The target was excreted virulence factor EspC (Type VII ESX diderm) from Cellulomonas sp. SLBN-39, possibly a single domain of it.

Target sequence: MVSTPSTHPPDSSEAFERLLEDRGRALDAAGDTDGAGGLSSVRGLIWYAKGHEGVISATRAYTFASHRAEAYEQEADLYAHAGDVAREQVARRAAAAIRDVMAEGLGG

Starting nanobody binder, numbered sequentially along the chain: EVKLVESGGGLVQPGGSLRLSCAASGSILGLFLSGWYRQTPGKQRDLVADISSRGRTDYGDSVKGRFTISRDNTKNTVYLQMNSLKPEDTAVYYCYGISYSDTAYWGQGTQVTVSS

The two are predicted to dock like this:
């Protein structure tokens, strides 16, 4: 059994990235591919940012997630006004998954 | 497709100010995030600032309190007001944006040189 480490890298995105990965795998296994897709989008943005910045902070990673969830919600609102229920629901599931993981990470 | 063009760079003395502009050829409303990175030779790019479509901002630690990012959707332009400039701010400044399809766009960069 692996014990919890006594120290962690402070203020890095790594713990949040792991949570996104673990929850993404769980959502995909449960058949929520829209939610898993939302988490994959955030992971991709974080990886892209790290390619340019190197290590990024947990705060910046959470900010990326918040921005992406807002973007999905804006799209969902537009689809709802257009009567496109299918695309609306895809965007809403993606945003909800992101916000759920953000809340879990902050609460932990 | 969006094309980003920076302007406003140049040579300035320490303590001076510059305002950078990033004009988008397409609609800036197609970007959920836009902002600025900077790079000195041989180093990774540093986040300077970014701004979401709803006006929420994030700043690099070294520029907080000195730089202000803003966005004008009617002019399809993102601005970076840089005050209290230091020699350490010398870099090529790149405008960037991220679309709702997660596509990243980059400008070609504008040189800012802060020299005593």

All structures were modelled, and all effects on binding were predicted from them rather than measured.

The first trial made the replacement R56D in the binder's CDR2, where Arg56 had hydrogen-bonded to the target's Ser66 and lain against Glu70 in a salt bridge. Binding to the target was examined, and the predicted result was parity with the parent sequence. The aspartate placed a negative charge near Glu70, so the tolerance suggested that the salt bridge had contributed little. The replacement was not retained.

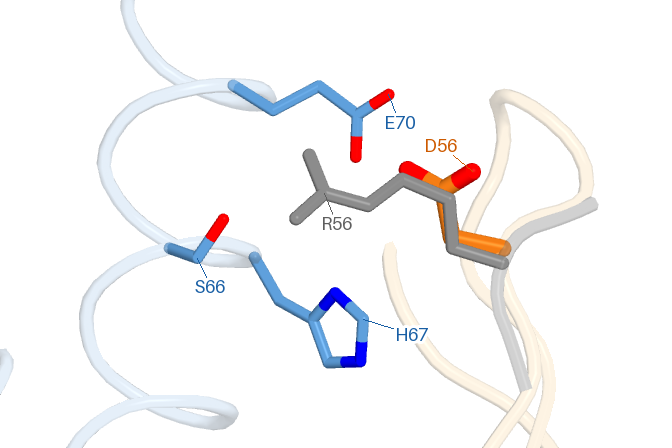
R56D is shown near the target's Ser66, His67 and Glu70, with the old side chain gray, the new one orange and target residues blue. Only one of the repeated predictions is pictured each time, with dashes for its possible hydrogen bonds; a bond that most other predictions lack is treated as absent in the text.

The second trial, F32D, replaced a CDR1 phenylalanine that rested on the target's His67, Arg68 and Ala71. Following F32D, the binder was predicted to bind far more weakly, and the parent sequence stood. No reliable binding arrangement emerged. A small, charged side chain was probably a poor substitute for a ring covering this stretch of helix.

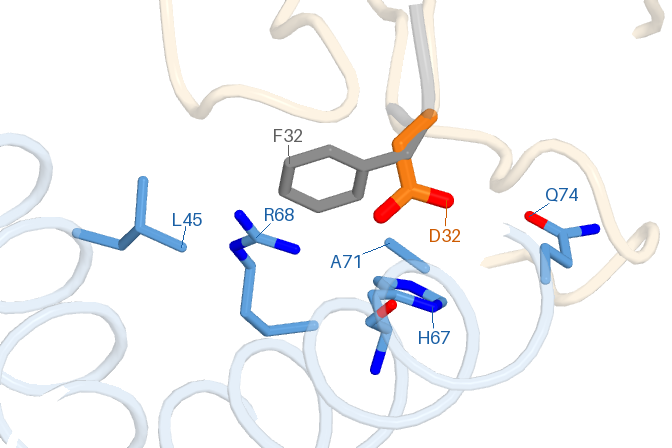
F32D is overlaid on the parent's pose beside the target's His67, Arg68 and Ala71.

In the third trial, G30A altered a CDR1 glycine with no persistent target contact. The prediction was a binder likely tighter than the parent sequence, and Ala30 was carried forward. The alanine made no lasting contact either. Elsewhere, the binder's Ser52 gained a hydrogen bond to the target's Glu70, while its Gln44 and Arg45 lost packing against the target's Glu53 and His52. Alanine may have restrained the loop, but the contacts did not clearly explain the gain.

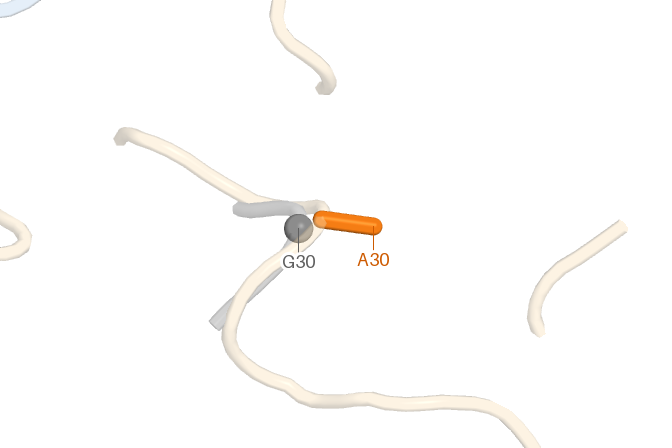
G30A is shown with no target residue near enough to be drawn.

The fourth trial combined F32D, R56P and D102Y. Phe32 had touched the target's Leu45, His67, Arg68 and Ala71, and Arg56 had bonded to Ser66 and Glu70. In CDR3, Asp102 had formed a hydrogen bond with the target's Ser41 and a salt bridge with Arg68. The combination was predicted to weaken the interaction greatly and was discarded. It gave no dependable pose. F32D had done as much alone, so the other replacements could not be judged.

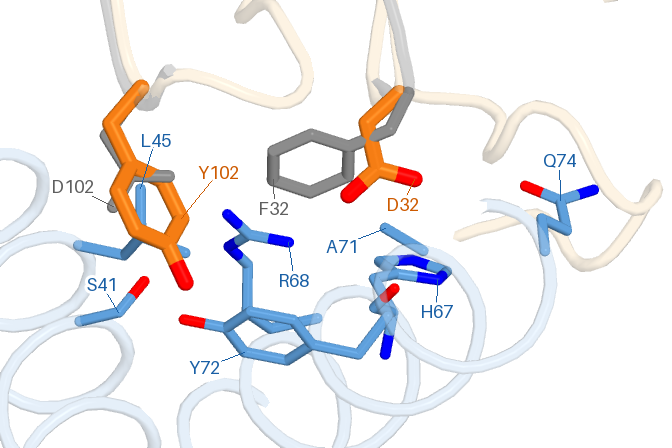
D102Y and F32D are overlaid on the parent's pose near the target's Ser41, Leu45, His67 and Arg68.

The fifth trial changed only Asp102, the partner of the target's Ser41 and Arg68. Bearing D102Q, the binder was expected to bind much less strongly, and the aspartate stayed. Glutamine hydrogen-bonded to both partners and touched the target's Leu45, but the salt bridge was gone and the binder shifted position. Neutral hydrogen bonds apparently could not replace a short, charged side chain facing Arg68.

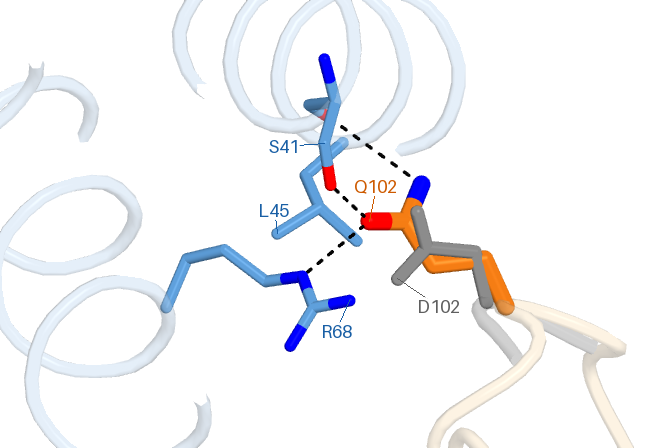
D102Q is shown with the target's Ser41, Leu45 and Arg68.

The sixth trial paired F32W, at the ring lying on the target's Leu45, His67, Arg68 and Ala71, with R56S, at the arginine bonded to Ser66 and Glu70. Predicted binding came out level with the parent sequence, which was kept. Tryptophan covered the same residues as phenylalanine, while serine touched the target's His67 and hydrogen-bonded to Glu70. There seemed to be room for a larger ring at binder position 32 and little need for a positive charge at 56.

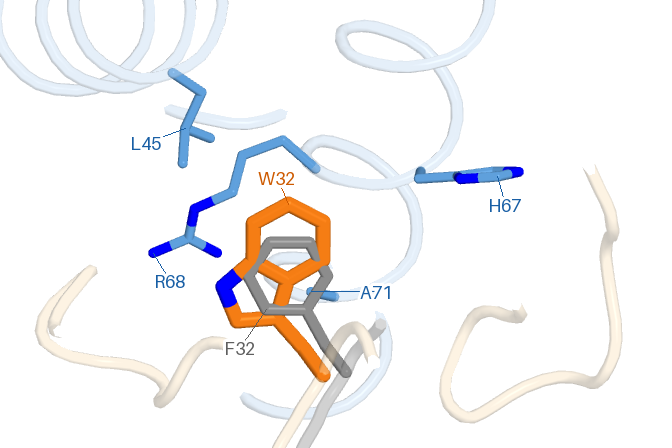
F32W is shown against the target's Leu45, His67, Arg68 and Ala71.

The seventh trial introduced Y100F and A104F in CDR3. Tyr100 had lain on the target's Ala71 and Glu75, hydrogen-bonding to Gln74 and, through the backbone, to Arg68, while Ala104 had touched Tyr48. Following these replacements, the binder was predicted to bind more strongly, and both entered the parent sequence. Phe100 kept the backbone bond and packed against Ala71, Gln74 and Glu75, and Phe104 reached the target's Leu45 as well as Tyr48. The binder's Asp102 also came against Leu45. Greater burial of nonpolar surface was a plausible cause, although neither replacement was tested alone.

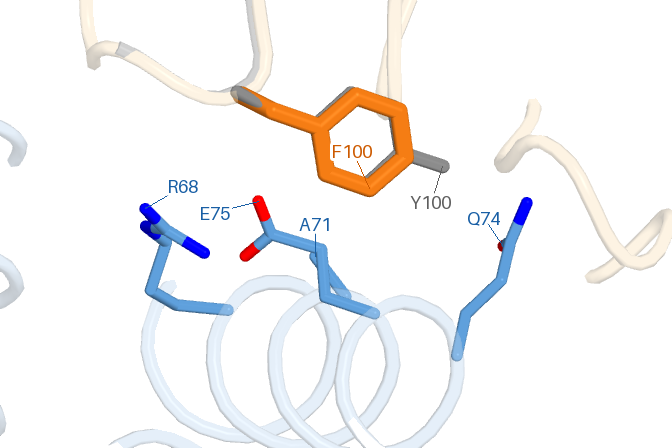
Y100F is shown with the target's Arg68, Ala71, Gln74 and Glu75.

In the eighth trial, D58F replaced a CDR2 aspartate that formed a salt bridge with the target's Arg60 and touched Thr63. The computed outcome was a binder roughly on par with the parent sequence, so the replacement was set aside. The ring lay across the target's Thr59, Arg60 and Thr63. This packing may have offset the lost charge pair, especially as the binder's Asp50 also paired with Arg60.

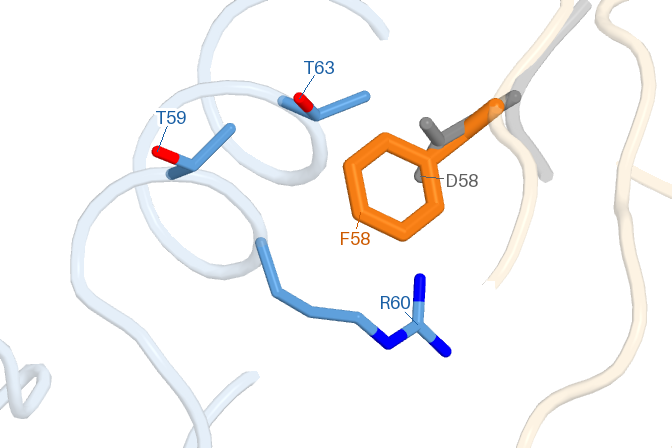
D58F is shown beside the target's Thr59, Arg60 and Thr63.

The ninth trial combined F32L, S53T and F104I. Phe32 had covered the target's His67, Arg68 and Ala71, Ser53 had hydrogen-bonded to Gln74, and Phe104 had rested on Leu45 and Tyr48. Together they were predicted to weaken the interaction severely, and none was kept. The binder could not be placed with confidence. Exchanging flat rings for smaller, branched side chains may have removed essential packing, but the individual effects were inseparable.

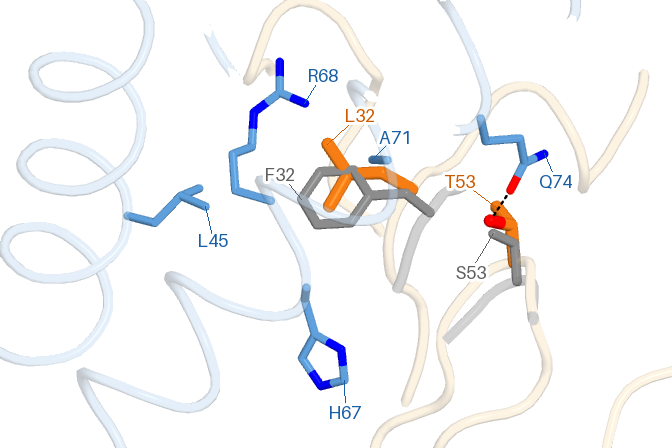
F32L and S53T are shown near the target's His67, Arg68, Ala71 and Gln74.

The tenth trial brought together F32W, D58F and I98V. Phe32 had contacted the target's His67, Arg68 and Ala71, Asp58 had met Arg60 and Thr63, and Ile98 in CDR3 had touched Leu45. Bearing these replacements, the binder had essentially unchanged predicted strength, and the parent sequence remained. Tryptophan extended to the target's Leu45 and Phe64, and Phe58 again spanned Thr59, Arg60 and Thr63, whereas valine only grazed Leu45. Small gains and losses may have cancelled.

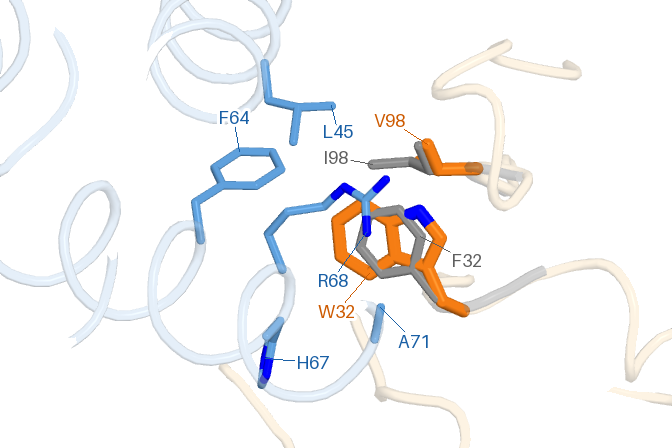
F32W and I98V are shown with the target's Leu45, Phe64, His67, Arg68 and Ala71.

The eleventh trial made L33I, S52K and D102P. The binder's Leu33 had rested on the target's Phe64 and His67, its Ser52 had hydrogen-bonded to Glu70, and its Asp102 had engaged Ser41, Leu45 and Arg68. The predicted result was a large loss relative to the parent sequence, and the variant was dropped. No credible complex was obtained. Removal of the charge facing Arg68 was a likely contributor, given D102Q, though proline might also have distorted CDR3.

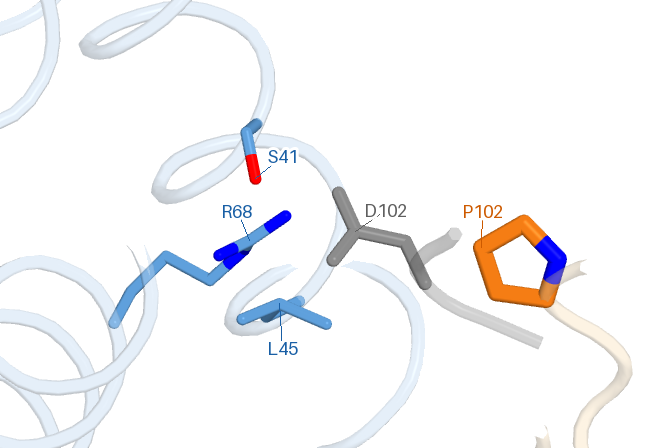
D102P is overlaid on the parent's pose near the target's Ser41, Leu45 and Arg68.

The twelfth trial combined S52T, R56S and D58F in CDR2. Ser52 had hydrogen-bonded to the target's Glu70, Arg56 had contacted Ser66, His67 and Glu70, and Asp58 had met Arg60 and Thr63. Following these replacements, the binder was expected to bind more strongly, and all were carried forward. Thr52 kept the hydrogen bond and added packing on His67 and Glu70, Ser56 also bonded to Glu70, and Phe58 covered Thr59, Arg60 and Thr63. The binder's Ile98 additionally reached the target's Phe64. R56S and D58F had appeared in neutral variants, which made threonine's extra methyl group a candidate explanation, but the gain may have required the combination.

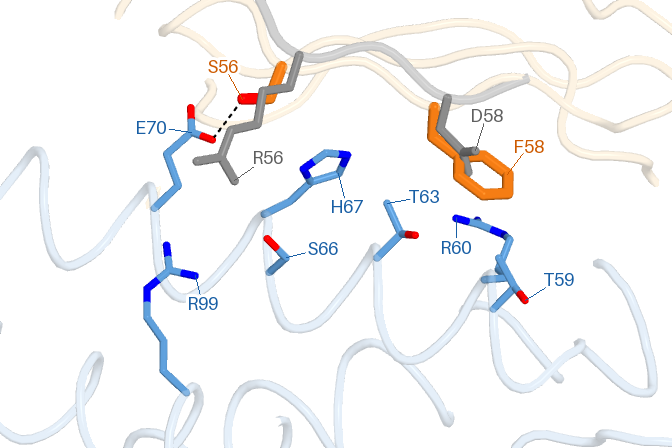
R56S and D58F are shown along the target's Thr59, Arg60, Thr63, Ser66, His67 and Glu70.

The thirteenth trial introduced T52Y and R54Y. Thr52 had engaged the target's His67 and Glu70, while Arg54 had lain along Glu70 and Gln74 and formed a salt bridge with Asp77. The prediction was a binder likely far looser than the parent sequence, which was retained. Tyr52 touched only His67. Tyr54 packed on Glu70, Ala71 and Gln74 and bonded to the Ala71 backbone, but the salt bridge vanished, as did the bond from the binder's Ser53 to Gln74. Bulky rings probably disrupted the polar contacts with this acidic patch.

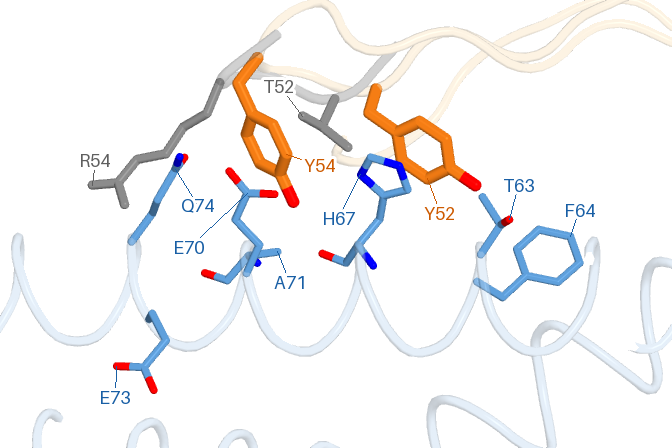
R54Y and T52Y are shown near the target's His67, Glu70, Ala71 and Gln74.

The fourteenth trial combined L33I, F100V and D102E. Leu33 had touched the target's Phe64 and His67, Phe100 had engaged Arg68, Ala71, Gln74 and Glu75, and Asp102 had met Ser41, Leu45 and Arg68. The set was predicted to weaken the interaction sharply and was not adopted. Isoleucine kept the leucine's contacts, and glutamate preserved the hydrogen bond and salt bridge, though not the Leu45 contact. Valine merely brushed Arg68 and Glu75. Loss of the ring was the most evident suspect, although the longer acid could also have been costly.

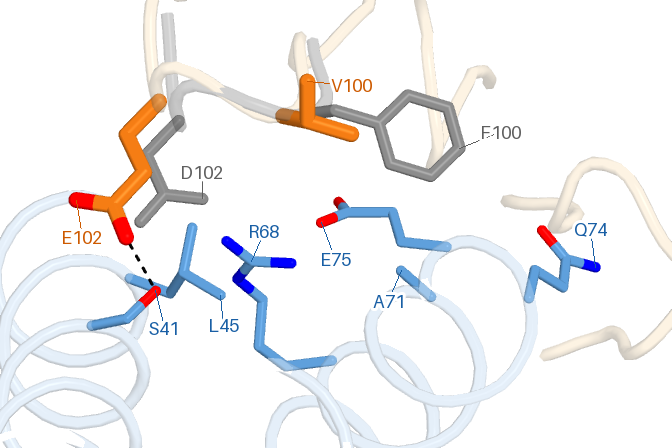
D102E and F100V are shown with the target's Ser41, Leu45, Arg68, Ala71, Gln74 and Glu75.

The fifteenth trial made D50S, T52I and I98L. Asp50 had formed a salt bridge with the target's Arg60, Thr52 had engaged His67 and Glu70, and Ile98 had packed against Leu45 and Phe64. Bearing these replacements, the binder was predicted to bind far less strongly, and the parent sequence stood. No trustworthy pose resulted. The variant lacked both the remaining acid facing Arg60 and a hydroxyl directed at Glu70, and either loss might have mattered, as might the change of shape at binder position 98.

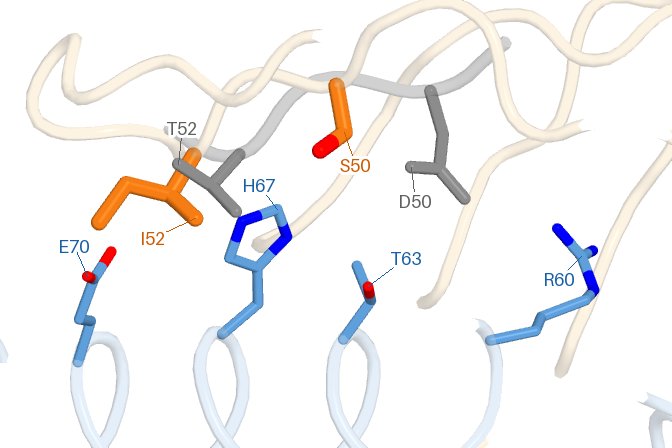
T52I and D50S are shown near the target's Arg60, Thr63, His67 and Glu70.

The sixteenth trial combined S53T, S56K and F58M. Ser53 and Ser56 had hydrogen-bonded to the target's Gln74 and Glu70, respectively, and Phe58 had covered Thr59, Arg60 and Thr63. The predicted result was a loss relative to the parent sequence, and the variant was left behind. Threonine kept the Gln74 bond and lysine formed a salt bridge with Glu70, but methionine missed Thr59, and the binder's Ile98 lost the target's Phe64. The added charge pair apparently did not compensate for reduced packing.

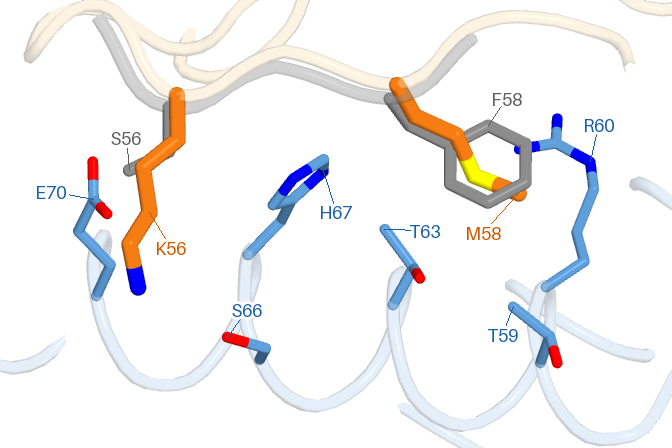
F58M and S56K are shown with the target's Thr59, Arg60, Thr63 and Glu70.

The seventeenth trial introduced F32L, L33F and D102N. Phe32 had rested on the target's His67, Arg68 and Ala71, Leu33 on Phe64 and His67, and Asp102 had engaged Ser41, Leu45 and Arg68. Following these replacements, the binder was predicted to bind much more weakly, and none was retained. Its placement was too uncertain to interpret. Losing the ring at binder position 32 and the charge at 102 both fitted earlier setbacks, leaving the effect of L33F unknown.

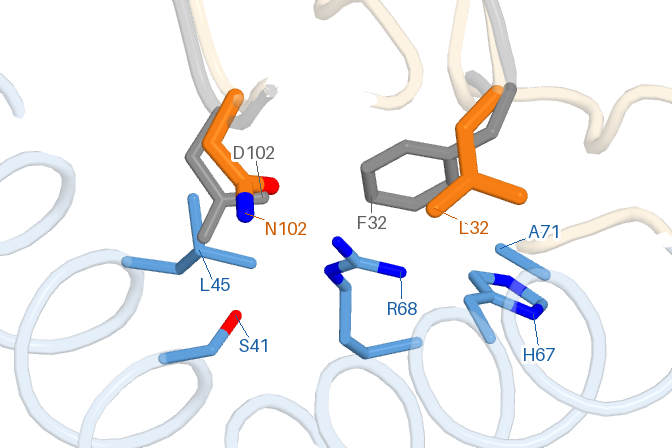
F32L and D102N are overlaid on the parent's pose near the target's Ser41, Leu45, His67, Arg68 and Ala71.

The best design overall came from the twelfth trial and carried G30A, S52T, R56S, D58F, Y100F and A104F. Its interface was modelled with confidence, and its predicted binding was far stronger than that of the starting nanobody.

Final sequence: EVKLVESGGGLVQPGGSLRLSCAASGSILALFLSGWYRQTPGKQRDLVADITSRGSTFYGDSVKGRFTISRDNTKNTVYLQMNSLKPEDTAVYYCYGISFSDTFYWGQGTQVTVSS

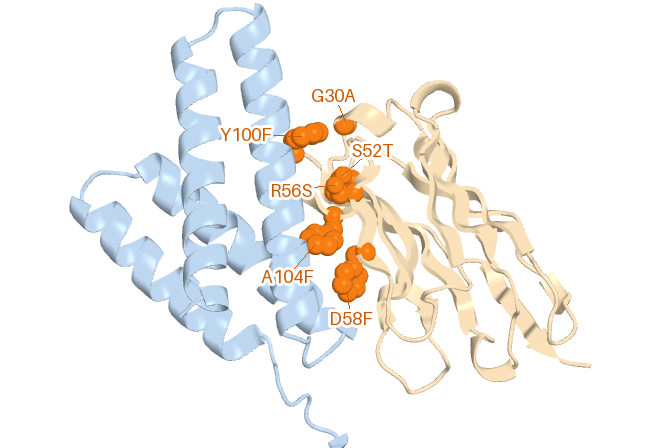
The whole final complex is shown with the target pale blue, the binder pale orange and side chains differing from the start as orange spheres.

The predictions favored aromatic side chains laid against the target's helices: phenylalanine or tryptophan at binder position 32 over His67, Arg68 and Ala71, and phenylalanines at 100 beside Ala71 to Glu75 and at 104 over Leu45 and Tyr48. Phenylalanine also suited position 58, although alone it was no better than aspartate. The clearest polar preference was for the binder's Asp102 opposite the target's Arg68. In CDR2, the favored arrangement set small hydroxyl side chains at 52, 53 and 56 against the target's Glu70 and Gln74, with the binder's Asp50 and Arg54 paired to Arg60 and Asp77, though these roles were inferred from combined replacements. Alanine was preferred to glycine at binder position 30. The binder's Leu33 and Ile98 supplied further packing, and its untested framework residues, including Tyr37 and Trp106, held the region from the target's Tyr48 to Arg60.

The predictions argued most directly against aspartate at binder position 32 and glutamine at 102. They also disfavored combinations that shrank the rings at 32, 100 or 104, put tyrosines at 52 and 54, or removed the acid at 50, and they showed no benefit from a positive charge at 56.